Side-chain edits in an antibody Fv against a Pseudomonas Nudix hydrolase domain-containing protein

The target is a Nudix hydrolase domain-containing protein from Pseudomonas: MSGKERRYKARATIICLRSGKVLLVRKKGGKWNFPGGTVEAGEQPVQAAARELEEETRLRCLGLLQLCSVEVGNIVHHVFTTQFDDYTEAVADNEIVACKWVRREQLDGTALTANATALMLRRLPALCAG

The starting Fv, numbered sequentially along each chain, is: VH: QVQLKESGPGLVAPSQSLSITCTVSGFSITNAYFHWVRQPPGKGLEWLGMMWPGGVTLYNSALKSRLSISKDNSKSQVFLKMNSLQTDDTAMYYCASYYWDGSILLAYWGQGTSVTVSS VL: DIVMTQSPSSLAMSVGQKVTMNCKSSQSVLIEFLGINFLAWYQQKPGQSPKLLIYFASIRASGVPDRFIGSGSGTDFTLTISSVEAEDLADYFCQQTLKSPYTFGGGTKVEIK

All structures and outcomes described here are predictions from a structural model, and none has been verified by experiment.

The first mutant, heavy G102Q in CDR-H3, is predicted to be advantageous. The glycine only grazes target S69, and the glutamine brushes both S69 and E71. Such faint contacts do not explain the gain, but this design becomes the current lead.

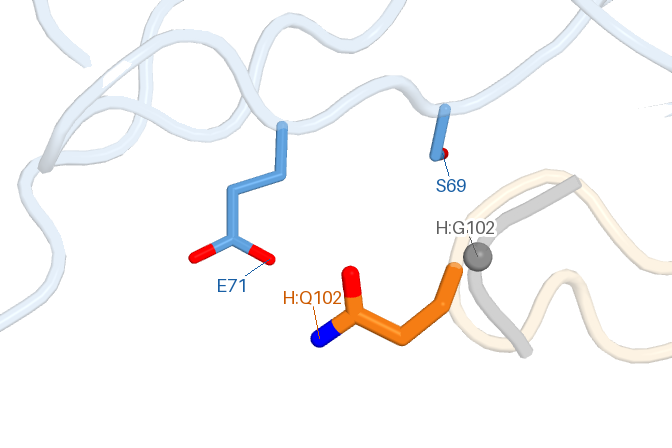
Heavy G102Q near target S69 and E71, with the old binder laid onto the new pose (old side chain gray, new one orange, target residues blue). These views use one predicted model apiece and draw its polar contacts as dashes; the text counts only contacts that most of the models share.

Combining heavy W100F with light G35F/I36L gives a predicted gain. In CDR-H3, phenylalanine covers target Q66, L67 and C68 as tryptophan does. In CDR-L1, F35 reaches target R104 and R123, where glycine merely skirts P125, and L36 adds target L67 and L124 to isoleucine's contact with P125. Heavy Y33 also gains hydrogen bonds to the backbone of target L64 and Q66. Greater nonpolar burial plausibly helps, though no edit is isolated. All three are kept.

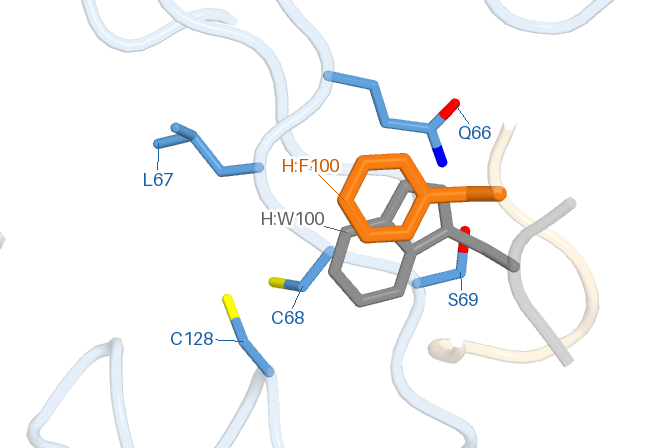
Heavy W100F beside target Q66, L67, C68, S69 and C128.

Light F33Y/F35Y is predicted to be severely damaging. In the current lead, light F33 lies against target I15, L17, V22, R104 and L107, and light F35 against R104 and R123. The mutant cannot be placed reliably, so its contacts are unknown. Burying a hydroxyl in the largely nonpolar surroundings of light 33 may be costly. Neither edit is retained.

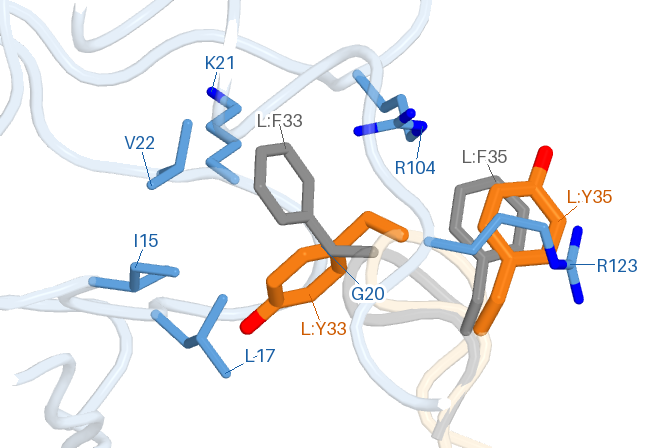
Light F33Y/F35Y laid onto the earlier design's pose, with target I15, L17, V22, R104 and R123.

Heavy T30S/W52F is expected to be a stronger binder. Neither threonine nor serine at position 30 in CDR-H1 holds a steady contact. In CDR-H2, tryptophan rests on target G63, whereas phenylalanine meets both G63 and L64. The smaller ring may fit this loop more closely, and both edits enter the current lead.

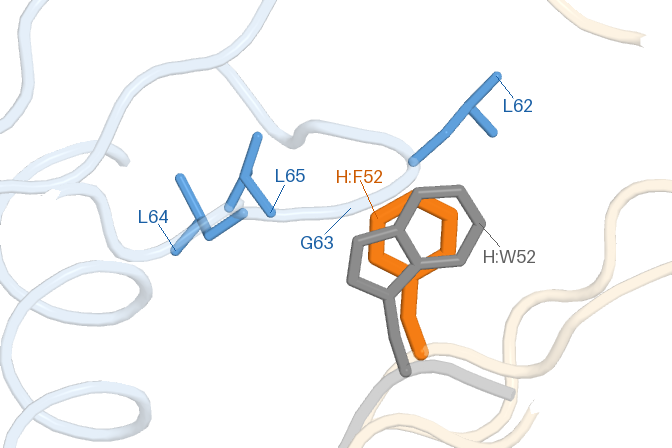
Heavy W52F next to target L62, G63, L64 and L65.

Light Y55R/I59L brings a predicted gain. The framework tyrosine scarcely reaches target C128, while arginine forms a hydrogen bond to the backbone of target L67. In CDR-L2, leucine keeps isoleucine's contacts with target C128 and A129. A long, flexible donor reaching the backbone is the likelier explanation, although the edits are only tested together. Both are carried forward.

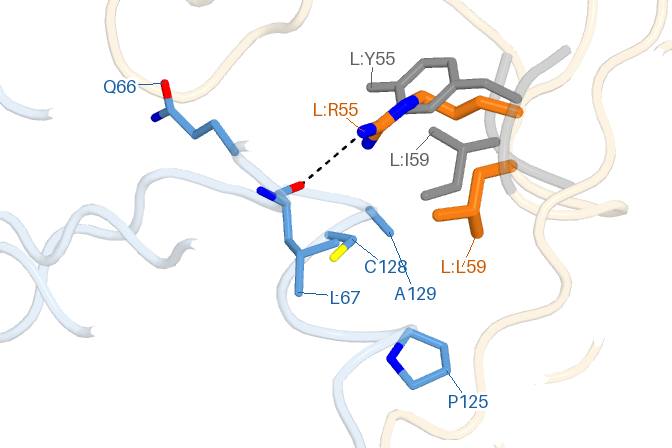
Light Y55R/I59L with target Q66, L67, P125, C128 and A129.

Heavy Y33N/Y98V produces a large predicted loss. Y33 in CDR-H1 packs against target L64 and L65 and hydrogen-bonds to the backbone of L64 and Q66, but the shorter asparagine only grazes L64. In CDR-H3, valine gives up the contact of Y98 with target L65. The pose shifts and light R55 loses its hydrogen bond, suggesting that one or both tyrosines help position the Fv. The current lead stands.

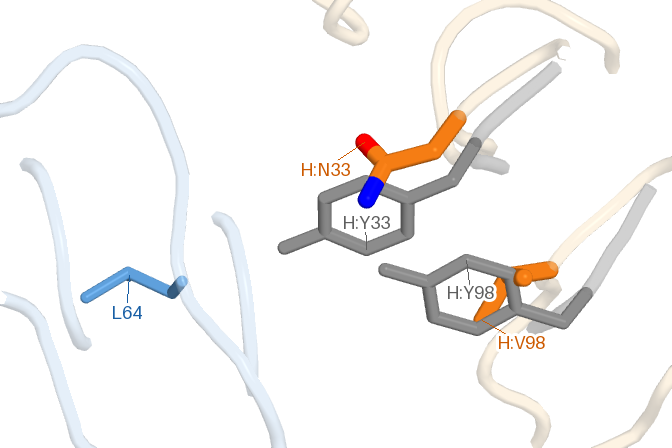
Heavy Y33N/Y98V near target L64, with the old binder laid onto the new pose.

Heavy V56I/F100S is expected to be a much weaker binder. Isoleucine in CDR-H2 touches target L62 just as valine does. Serine, however, replaces a ring spanning target Q66, L67 and C68 with a faint contact to Q66, and the light R55 hydrogen bond disappears. Uncovering this strand is the probable cause, and the pair is discarded.

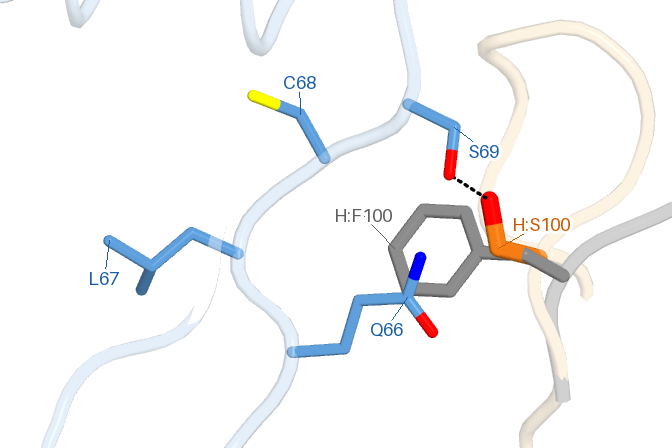
Heavy F100S beside target Q66, L67, C68 and S69.

Heavy Q102Y with light E32W is predicted to be strongly damaging. Glutamine brushes target M1 and S69, and tyrosine only S69, while the CDR-L1 tryptophan packs against target R104, which glutamate hardly reaches. The pose shifts, with heavy P53 leaving target V46 and light F33 trading target G20 and K21 for I15 and F34. The added bulk may disturb the wider fit. Both edits are dropped.

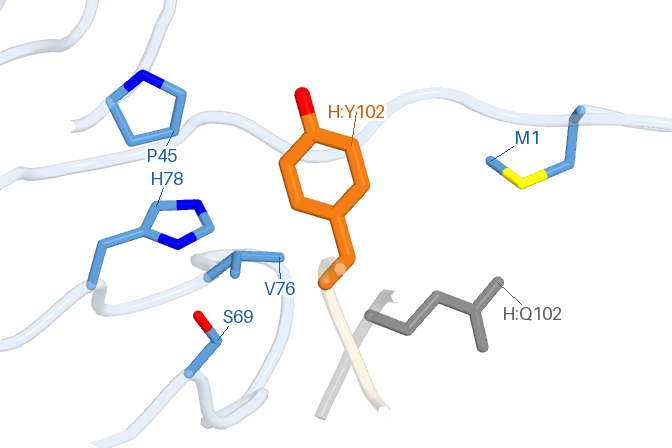
Heavy Q102Y with target M1, P45, S69, V76 and H78.

Pairing heavy L106R with light F33L is predicted to be advantageous. Heavy 106 in CDR-H3 makes no steady contact before or after. At light 33, leucine retains target L17, G20, K21, V22 and R104 but releases R103 and L107. A compact side chain may sit more comfortably here, though the contacts alone do not account for the gain. This mutant becomes the current lead.

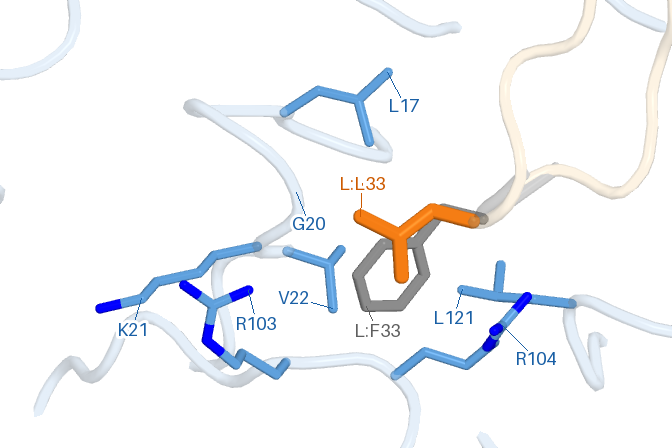
Light F33L among target L17, G20, K21, V22, R103, R104 and L121.

Heavy V56Y with light L59M is predicted to be tolerated, with little net change. Tyrosine, like valine, rests on target L62. Methionine adds target P125 to leucine's contacts with C128 and A129, but light F56 loses its contact with C128. Both sites appear to accept different hydrophobic shapes, and the current lead is unchanged.

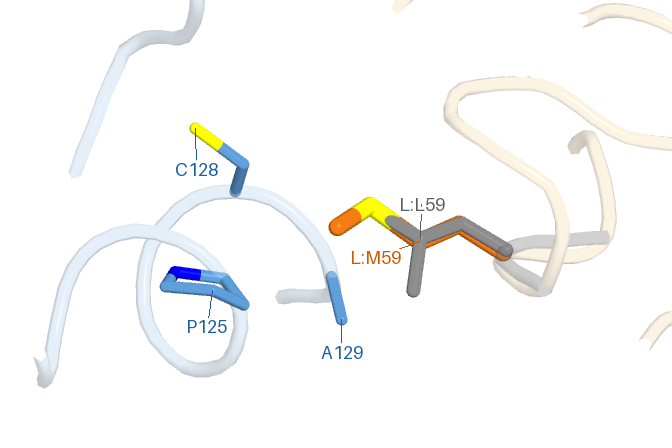
Light L59M against target P125, C128 and A129.

Light L33W/L36N incurs a large predicted loss. Tryptophan leaves target L17 and G20, reaches F34, L107 and M120, and gains hydrogen bonds with R104 and the V102 backbone. Asparagine only skims target L67 and P125, where leucine packs against both and L124, and light L34 loses target L17 and T81. A polar amide on a nonpolar patch, crowding by the indole, or both may outweigh the new bonds. The mutant is set aside.

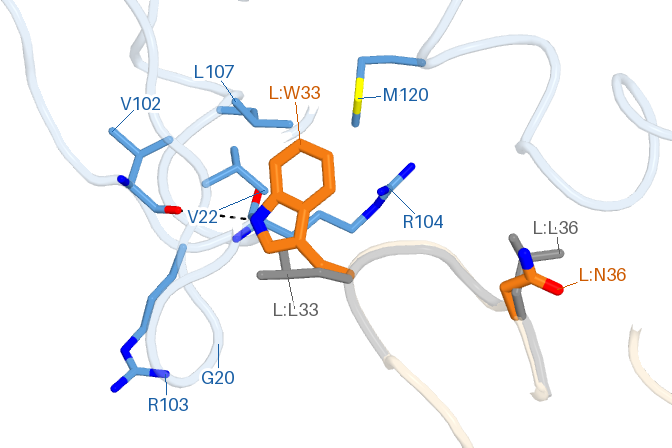
Light L33W/L36N with target G20, V22, V102, R104, L107 and M120.

Light L98Y in CDR-L3 is predicted to be neutral. Leucine makes only a glancing contact with target Q83, and tyrosine has no steady partner. Nearby, light L34 gains target L67 while light I31 loses target L17. The position seems peripheral, and the current lead keeps its leucine.

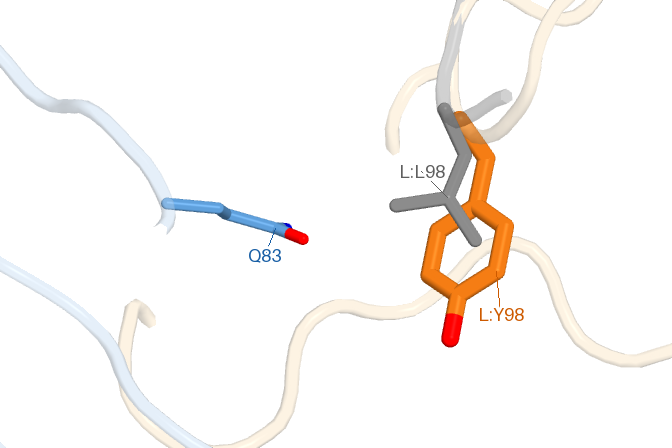
Light L98Y near target Q83.

Heavy Y33L/Q102S with light L36M is expected to be a weaker binder. Leucine cannot reproduce tyrosine's hydrogen bonds to the backbone of target L64 and Q66, and only brushes L65. Heavy Q102, whose backbone bonds to target S69 in the current lead, gives way to a serine that just grazes it. Methionine keeps target L67 and P125 but exchanges L124 for C128. The lost hydrogen bonds plausibly contribute, and none of the edits is adopted.

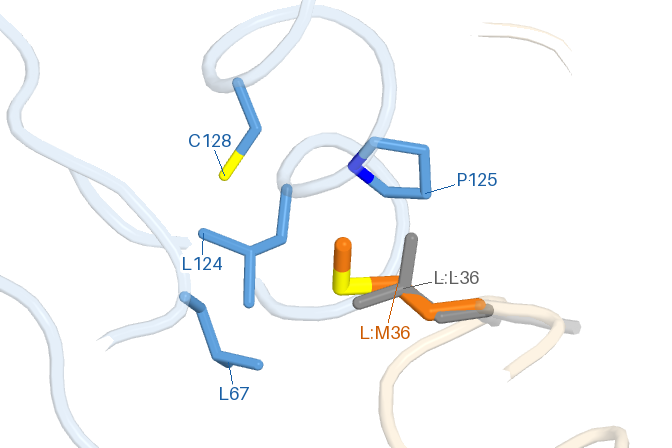
Light L36M beside target L67, L124, P125 and C128.

Heavy Y33F/Y98F/S103G is predicted to be highly damaging. Heavy F33 packs against target L65 and Q66 but, without the hydroxyl, loses the bonds to the L64 and Q66 backbone. In CDR-H3, position 98 has no steady contact with either ring, and position 103 remains marginal to target S69. Light L36 also loses target L124. The missing hydroxyl at heavy 33 is the most visible explanation, although a change in CDR-H3 conformation could also matter. These edits are not kept.

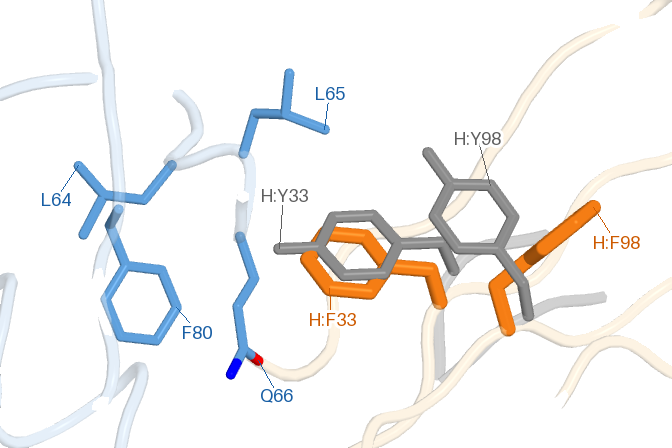
Heavy Y33F/Y98F with target L64, L65, Q66 and F80.

The best design overall carries heavy T30S/W52F/W100F/G102Q/L106R and light F33L/G35F/I36L/Y55R/I59L. Its interface is confidently modelled, and it is expected to be a much stronger binder than the starting Fv.

Its sequence is: VH: QVQLKESGPGLVAPSQSLSITCTVSGFSISNAYFHWVRQPPGKGLEWLGMMFPGGVTLYNSALKSRLSISKDNSKSQVFLKMNSLQTDDTAMYYCASYYFDQSILRAYWGQGTSVTVSS VL: DIVMTQSPSSLAMSVGQKVTMNCKSSQSVLIELLFLNFLAWYQQKPGQSPKLLIRFASLRASGVPDRFIGSGSGTDFTLTISSVEAEDLADYFCQQTLKSPYTFGGGTKVEIK

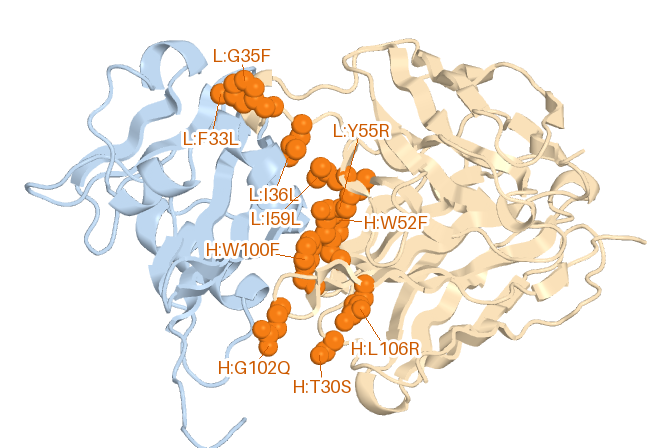
The final complex, with the target pale blue, the binder pale orange and side chains that differ from the start as orange spheres.

The predictions favor a binder that meets target L64 to S69 with both packing and hydrogen bonds. This means tyrosine at heavy 33 to bond to the target backbone, phenylalanine at heavy 52 and 100 to cover it, and arginine at light 55 to reach the backbone of target L67. Glutamine is favored at heavy 102, though the role of its side chain is unclear. On the neighboring surface around target L17, V22, L124 and P125, the predictions favor a hydrophobic CDR-L1, with leucines at light 33, 34 and 36 and phenylalanine at light 35. Heavy 56, light 59 and light 98 appear more permissive.

The changes to avoid are inferred from combined edits: replacing heavy Y33, shrinking heavy 100 to a small polar residue, making light 36 polar, adding hydroxyls to rings at light 33 and 35, and introducing bulky aromatics at heavy 102 or light 32 or tryptophan at light 33. Additional contacts alone bring no reliable predicted gain against this target, which appears to prefer moderately sized hydrophobic side chains around intact hydrogen bonds to its backbone.